# Reshaping a nanobody against a Thermotoga DUF933 protein

How can a binder cover a surface where positive charges, a negative charge, hydrophobic side chains and exposed backbone lie close together? Burying a polar group strips it of water, a cost that only a suitable partner repays. This is the problem posed by our target, a DUF933 domain-containing protein from an unclassified Thermotoga.

Target sequence: MKLEEELKFLPEEEAEVFRREYNLFGDKRKEFFEKVLKLLNLIRFLTATQNEARSWTIKKGSTAYEAAGLIHSDIQKGFIKVEVIPFERYVEFGSLKKAREAGAVETHGKDYIVREGDVIHFLFRA

Starting nanobody: EVQLVESGGGLVQAGGSLRLSCVASGINDGLERMAWYRQPPGNERDWVATIDDDGTDYADSVKGRFTVSRDNAKNTLYLQMNSLEPEDTATYYCWDDYNIIWGQGTLVTVSS

The two are predicted to dock like this:
């Protein structure tokens, strides 16, 4: 699937960040960055809203609860659950709402071990 | 860009009713998981009610008196408040869980 089709559902500023990363890393740089993450025992997950999409780096083996705290202490304090979908599945649907309607979203609690490429929505009492 | 604007607040006597509205603009996929919170004067923000595709849920203090609903054709969230008590006095905020955004709030004052 072409990158621009996958980016059309993101805010323009976030889409530009992803385009820049994609262009800078090319085939060789993507492989180098991925190797560095493995050596450092790190993984990436994403959060996405209509206004903003971000990637986050966390230690491999981290729980959803720990990932919440990385983003913001309020999300961790008010933690209820997470909705999770692999990035590849997320882009097929274009939004978390559409993915949920299609039954493609998993629901997990605090102890869920975050995986490389997860798109995670944190449900919390704000 | 998603924005939320609440309206319908005002002064009402105890036992009265009021309907709040929250209009969402800039929404691409319609409303999904939405909530009402309130902040009493001098206090922290408290959860009031949530609505999503699976149904509604309410704080114990408002069950049976408040009803949350939404109209996705108008991208509008509603809170019907009945049997109002002075303790319901607060600034009421609309929350879009999917887009992680607050409205600016609408003040409700319930006099005894």
């Amino acid at each position: 699937m072409k990158l621009e089709e996958e980016l059309k559902f993101l805010p323009e500023e976030e889409a530009e960040v992803f385009r820049r990363e994609y262009n800078l890393f090319g085939d060789k740089r993507k492989e180098f960055f991925e190797k560095v993450l493995k050596l450092l025992n790190l993984i990436r997950f994403l959060t996405a809203t209509q206004n903003e999409a971000r990637s986050w780096t966390i230690k491999k083996g981290s729980t959803a609860y720990e990932a919440a705290g990385l983003i913001h202490s309020d999300i961790q304090k008010g933690f209820i659950k997470v909705e999770v979908i692999p990035f590849e599945r997320y882009v097929e649907f274009g939004s978390l709402k559409k993915a949920r309607e299609a039954g493609a979203v998993e629901t997990h609690g605090k102890d869920y071990i975050v995986r490389e490429g997860d798109v995670i929505h944190f449900l919390f009492r704000a | 860009e998603v924005q939320l604007v609440e309206s319908g607040g005002g002064l009402v006597q105890a036992g009265g009713s009021l309907r709040l509205s929250c209009v969402a603009s800039g929404i691409n996929d319609g409303l999904e998981r939405m909530a009402w919170y309130r902040q009493p004067p001098g206090n922290e923000r408290d959860w009031v009610a949530t609505i999503d595709d699976d149904g509604t849920d309410y704080a114990d203090s408002v069950k049976g008196r408040f009803t949350v609903s939404r109209d996705n054709a108008k991208n509008t969230l509603y809170l019907q408040m009945n049997s109002l008590e002075p303790e319901d006095t607060a600034t009421y905020y609309c929350w879009d869980d999917y887009n992680i955004i607050w409205g600016q709030g609408t003040l409700v004052t319930v006099s005894s």

Numbering is sequential along each chain and follows no antibody scheme. Every structure, gain, loss and tie described here is a computational estimate, not a measurement.

## Serine in place of Gly30, phenylalanine in place of Arg33

In the predictions, these CDR1 swaps appear to compromise binding severely. In the starting design, Gly30 grazes the target's Lys97 and Arg33 rests against its Leu123. The variant cannot be placed reliably on the target, so contacts cannot tell us which swap is responsible.

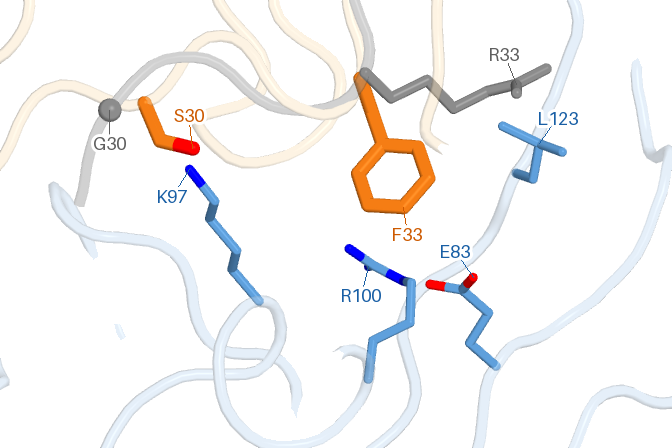
Serine in place of Gly30 and phenylalanine in place of Arg33, overlaid on the earlier pose, with old side chains gray, new ones orange, and target Glu83, Lys97, Arg100 and Leu123 blue. Only one of the repeated predictions is pictured each time, with dashes for its possible hydrogen bonds; a bond that most other predictions lack is treated as absent in the text.

## Threonine in place of Asp29

The binder receives threonine in place of Asp29, and the predicted outcome is a steep decline. Asp29 lies against target Lys97 and hydrogen-bonds to it through the backbone. Branched threonine might distort this loop, but the variant yields no trustworthy complex in which to check.

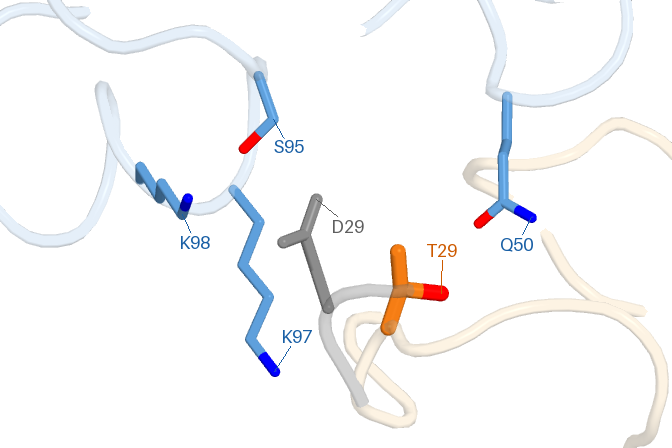
Threonine in place of Asp29, overlaid on the earlier pose near target Gln50, Ser95, Lys97 and Lys98.

## Asparagine in place of Arg33, leucine in place of Ile100

All told, this variant is predicted to bind far more weakly. Beforehand, Arg33 touches target Leu123, and Ile100 in CDR3 touches target Thr49. Afterward the binder's position is uncertain, leaving the loss unexplained. The starting nanobody remains the best design so far.

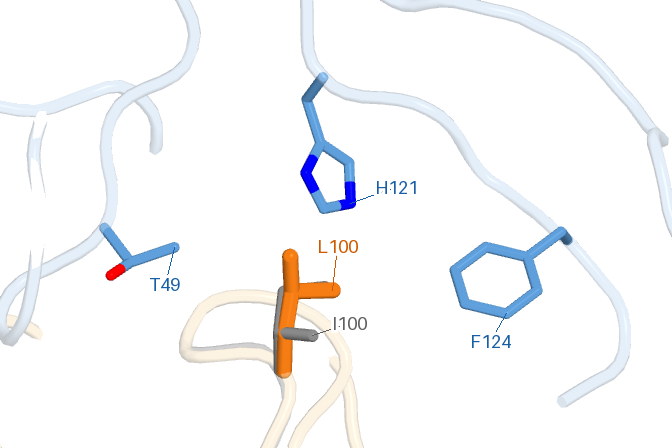
Leucine in place of Ile100, overlaid on the earlier pose near target Thr49, His121 and Phe124.

## Tyrosine in place of Arg33, asparagine in place of Asp97

By calculation, this pair appears to boost binding greatly. Where Arg33 meets only target Leu123, Tyr33 hydrogen-bonds to the target's Glu83 and Arg100 and fits against its Glu83, Leu96 and His121.

In CDR3, Asn97 keeps aspartate's hydrogen bond to target His121, adds bonds to the backbone of target Phe122 and Phe124, and lies against target Leu123 and Phe124. An amide donates as well as accepts hydrogen bonds, which plausibly suits an exposed strand.

The binder's Asp52 and Asp53 also gain salt bridges to target Lys81, though Asp53 now sits near the like-charged target Glu83. This variant cannot divide the credit between the swaps, and both are carried forward.

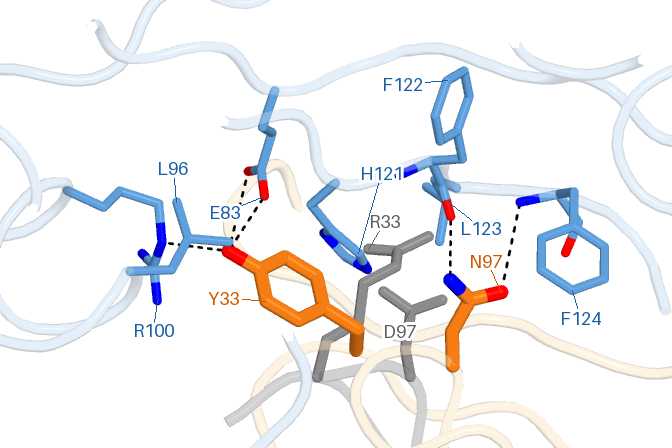
Tyrosine in place of Arg33 and asparagine in place of Asp97, with target Glu83, Leu96, Arg100 and His121 through Phe124.

## Threonine in place of Tyr98

CDR3 receives threonine in place of Tyr98, and predicted binding declines. The tyrosine spans the target's Thr49, Gln50, Leu96 and His121, whereas threonine only brushes Thr49 and His121. It is probably too small for the space. Neighboring Asn97 also loses touch with target Leu123.

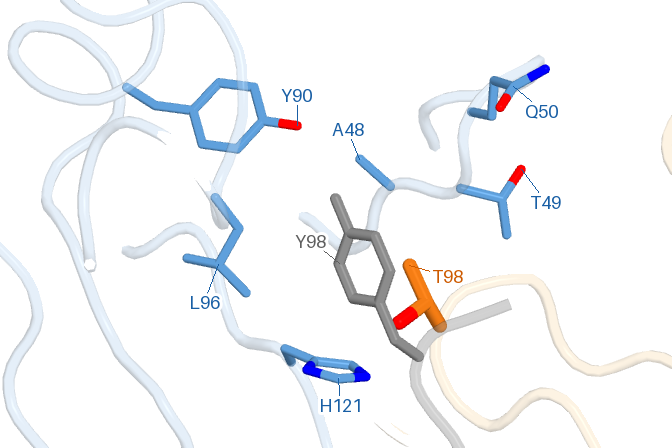
Threonine in place of Tyr98, among target Thr49, Gln50, Leu96 and His121.

## Threonine in place of Asn99

Overall, this CDR3 variant is expected to bind far more weakly. Asn99 hydrogen-bonds to the backbone of target Gln50, while threonine finds no lasting partner, perhaps because its hydroxyl has a shorter reach. New packing between binder Glu32 and target Arg100 does not compensate.

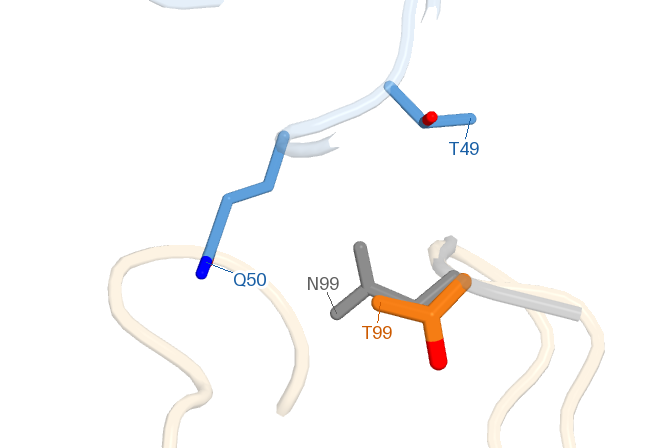
Threonine in place of Asn99, beside target Thr49 and Gln50.

## Valine in place of Glu32, valine in place of Ile100

As modelled, these swaps appear to compromise binding. Glu32 leans on target Lys97 and forms a salt bridge with target Arg100, which uncharged valine merely skims. Ile100 now rests on target Phe124, while the shorter Val100 just reaches target Thr49. The binder's Asp53 also loses its bridge to target Lys81. Either swap could account for the decline.

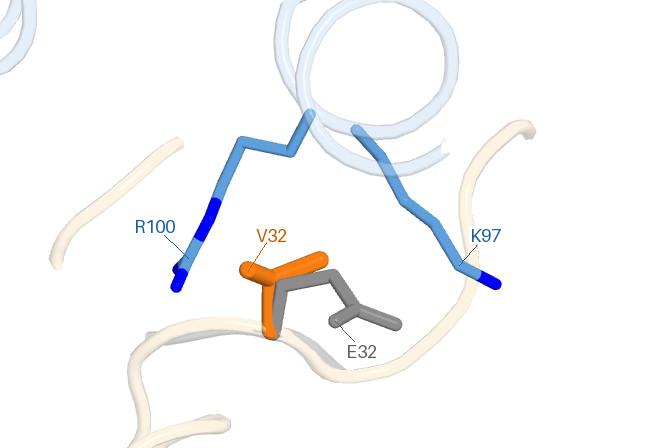
Valine in place of Glu32, with target Lys97 and Arg100.

## Threonine in place of Tyr33

With threonine in place of Tyr33, the computed outcome is essentially no change. Threonine gives up tyrosine's hydrogen bonds and touches only target Leu123. Shifts elsewhere may compensate: binder Asp53 leaves the target's Lys81 and Glu83 for a salt bridge with its Lys97. Tyr33 stays in the best design so far.

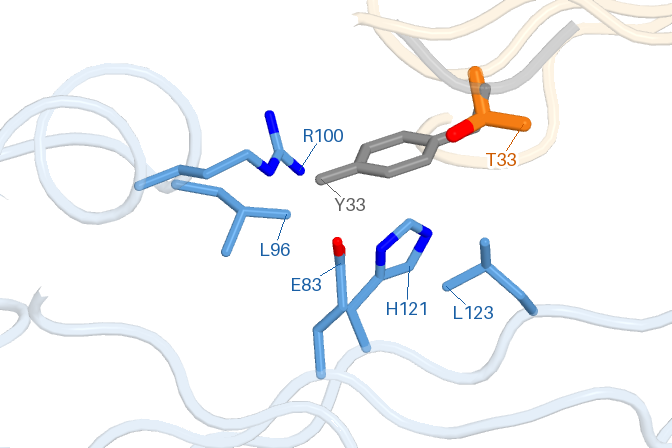
Threonine in place of Tyr33, with target Glu83, Arg100, His121 and Leu123.

## Phenylalanine in place of Tyr33

On balance, the phenylalanine variant is predicted to bind more weakly. Its ring sits against the target's Glu83, Arg100, His121 and Leu123, but cannot hydrogen-bond to Glu83 or Arg100 as tyrosine does. Covering these charges without offering a polar partner is probably costly.

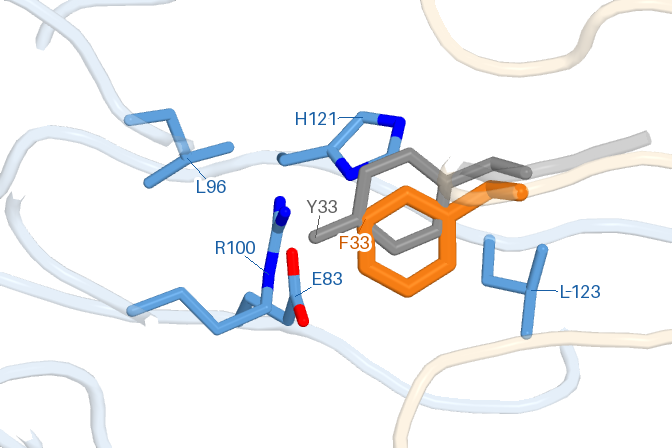
Phenylalanine in place of Tyr33, with target Glu83, Arg100, His121 and Leu123.

## Glycine in place of Asp29, threonine in place of Asn97

In the calculations, this pair appears to weaken binding drastically. Asp29 contacts target Lys97, and Asn97 bonds along the target strand from His121 to Phe124. The variant settles into no dependable arrangement. A looser CDR1, the missing amide or both could be responsible.

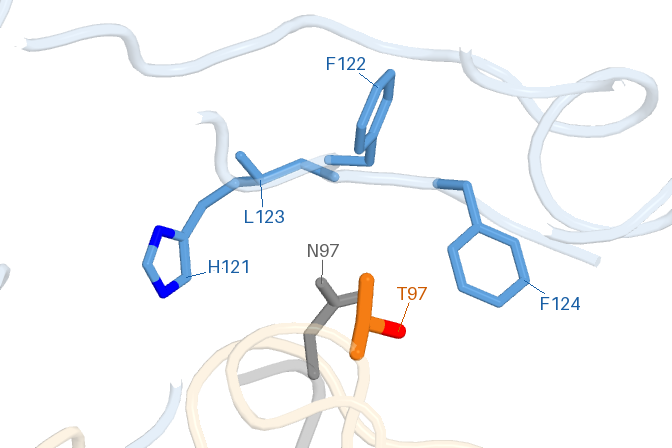
Threonine in place of Asn97, beside target His121 through Phe124.

## Serine in place of Asp53

CDR2 receives serine in place of Asp53, and the predicted outcome is an improvement. Aspartate forms salt bridges with the target's Lys81 and Arg100 but lies close to its negative Glu83. Serine hydrogen-bonds to that glutamate and still touches target Arg100, while binder Glu32 gains a bridge to target Lys97.

Turning a repulsion into a hydrogen bond seems to outweigh the lost bridges, so judge a charge by all its neighbors. Ser53 joins Tyr33 and Asn97 in the best design so far.

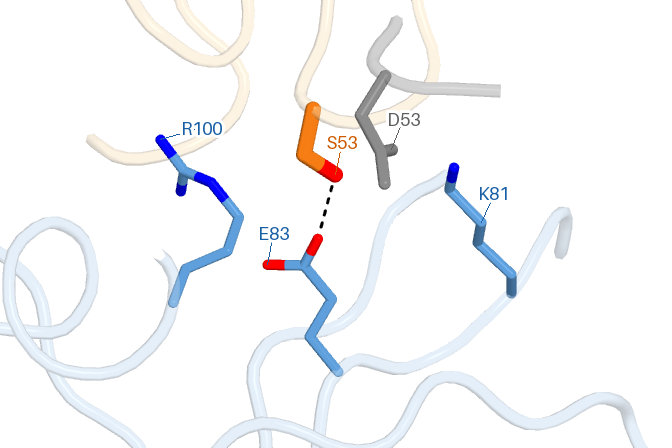
Serine in place of Asp53, with target Lys81, Glu83 and Arg100.

## Arginine in place of Tyr33, phenylalanine in place of Tyr98

All told, this variant is computed to bind far more weakly. Arg33 trades tyrosine's hydrogen bonds for a salt bridge to target Glu83, bringing positive charge near the target's Lys81 and Arg100. Phe98 keeps contact with target Leu96 and His121 but loses Thr49 and Gln50. Both swaps may contribute.

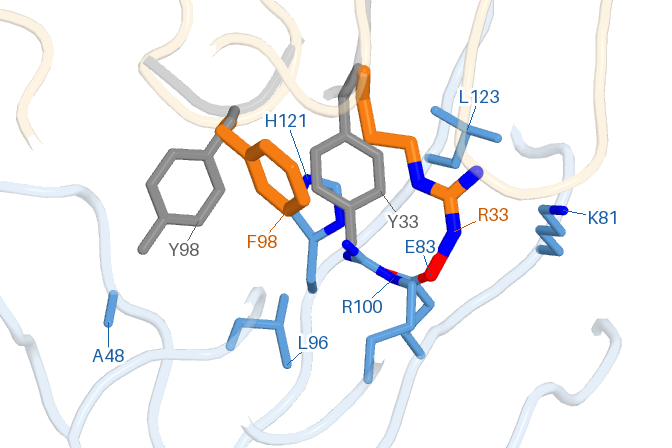
Arginine in place of Tyr33 and phenylalanine in place of Tyr98, with target Lys81, Glu83, Leu96, Arg100 and His121.

## Tyrosine in place of Asn28, threonine in place of Tyr98

By prediction, these swaps appear to impair binding badly. Asn28 in CDR1 nestles against target Gln50 with a backbone hydrogen bond, whereas tyrosine hardly meets it. Thr98 again makes only glancing contacts where the ring fitted. Since that swap is unfavorable alone in an earlier design, the share due to Tyr28 is unclear.

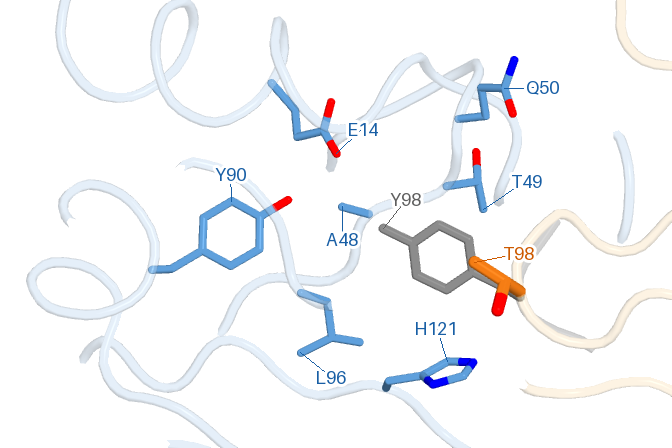
Threonine in place of Tyr98, with target Ala48, Thr49, Gln50, Leu96 and His121.

## Arginine in place of Tyr33

The sole swap is arginine in place of Tyr33, and predicted binding falls sharply. Arginine again pairs with target Glu83 at the price of approaching target Lys81 and Arg100. Binder Ser53 loses its bond to target Glu83, and binder Glu32 its bridge to target Lys97. With position 33 isolated, we can infer that neutral tyrosine suits these mixed charges much better, and probably contributes to the earlier paired gain.

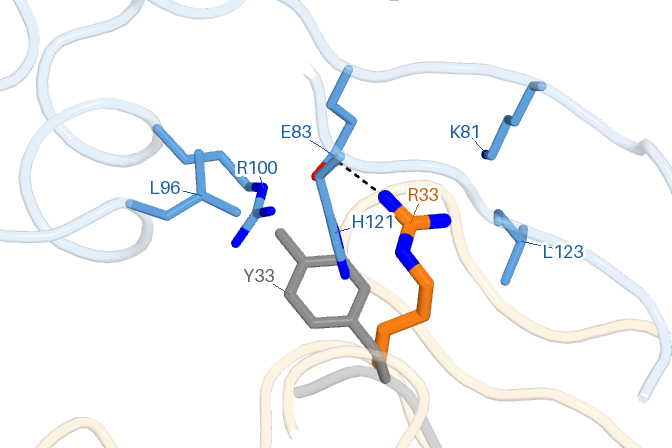
Arginine in place of Tyr33, with target Lys81, Glu83, Arg100 and Leu123.

## Threonine in place of Asn28, arginine in place of Tyr33

Altogether, this variant is expected to bind far more weakly. Thr28 preserves asparagine's contacts with target Gln50. Arg33 bridges to target Glu83 but crowds the like-charged target Arg100, and binder Ser53 loses hold of both. Arginine is the likelier cause, given its effect alone.

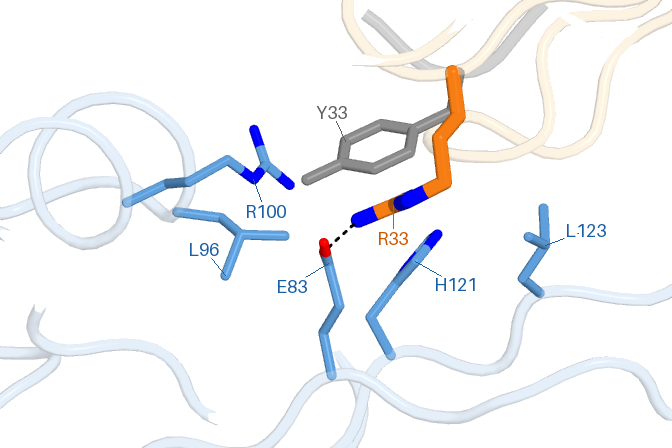
Arginine in place of Tyr33, with target Glu83, Leu96, Arg100 and Leu123.

## Valine in place of Tyr33

In the model, valine here appears to compromise binding. It retains contact with the target's His121 and Leu123 but loses Glu83, Leu96 and Arg100. Similarly sized threonine holds level in an earlier design, hinting that a hydroxyl helps, though threonine shows no hydrogen bond to the target that would explain this.

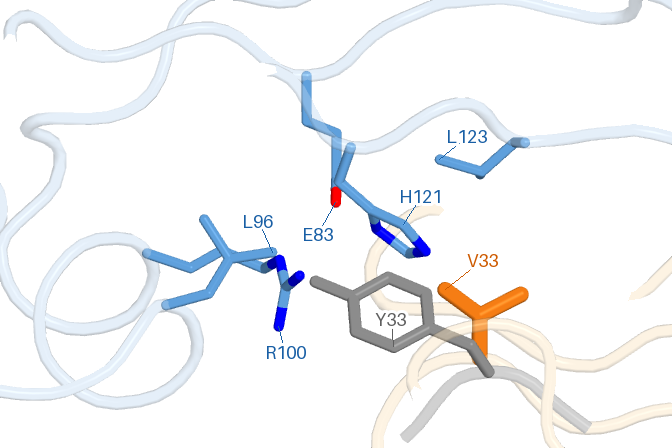
Valine in place of Tyr33, with target Glu83, Arg100, His121 and Leu123.

## The design with Tyr33, Ser53 and Asn97

The best design overall carries tyrosine in place of Arg33, serine in place of Asp53 and asparagine in place of Asp97. It is predicted to bind far better than the start, with a confidently modelled interface.

Final sequence: EVQLVESGGGLVQAGGSLRLSCVASGINDGLEYMAWYRQPPGNERDWVATIDSDGTDYADSVKGRFTVSRDNAKNTLYLQMNSLEPEDTATYYCWDNYNIIWGQGTLVTVSS

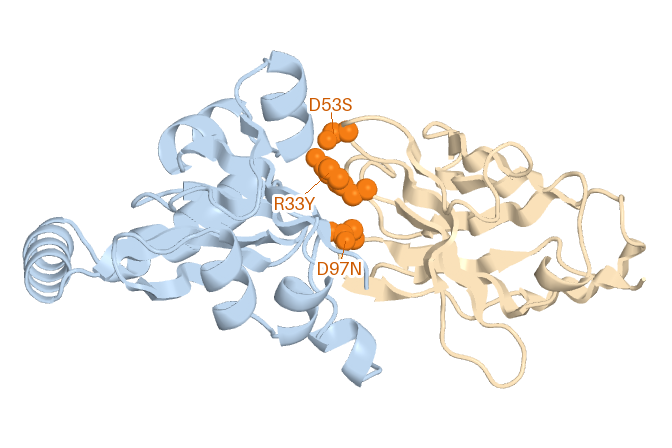
The final complex, with the target pale blue, the binder pale orange, and the side chains of Tyr33, Ser53 and Asn97 as orange spheres.

## What this target wants from a binder

Facing the target's Glu83 and Arg100, the predictions favor neutral side chains with hydroxyls: tyrosine at binder position 33, with threonine a possible alternative, and serine at 53. Acidic residues remain where they meet positive partners, with Glu32 at target Lys97 and Arg100, and Asp52 and Asp54 at target Lys81.

In CDR3, the favored design offers the amides of Asn97 and Asn99 to the target's backbone, with the broad ring of Tyr98 between them. It also keeps Asp29 beside target Lys97. The binder's Tyr37, Trp47, Trp95 and Trp102, never varied, cover the target's last residues.

The predictions argue against arginine or a purely hydrophobic side chain at binder position 33, aspartate at 53, and threonine at 29, 98 or 99.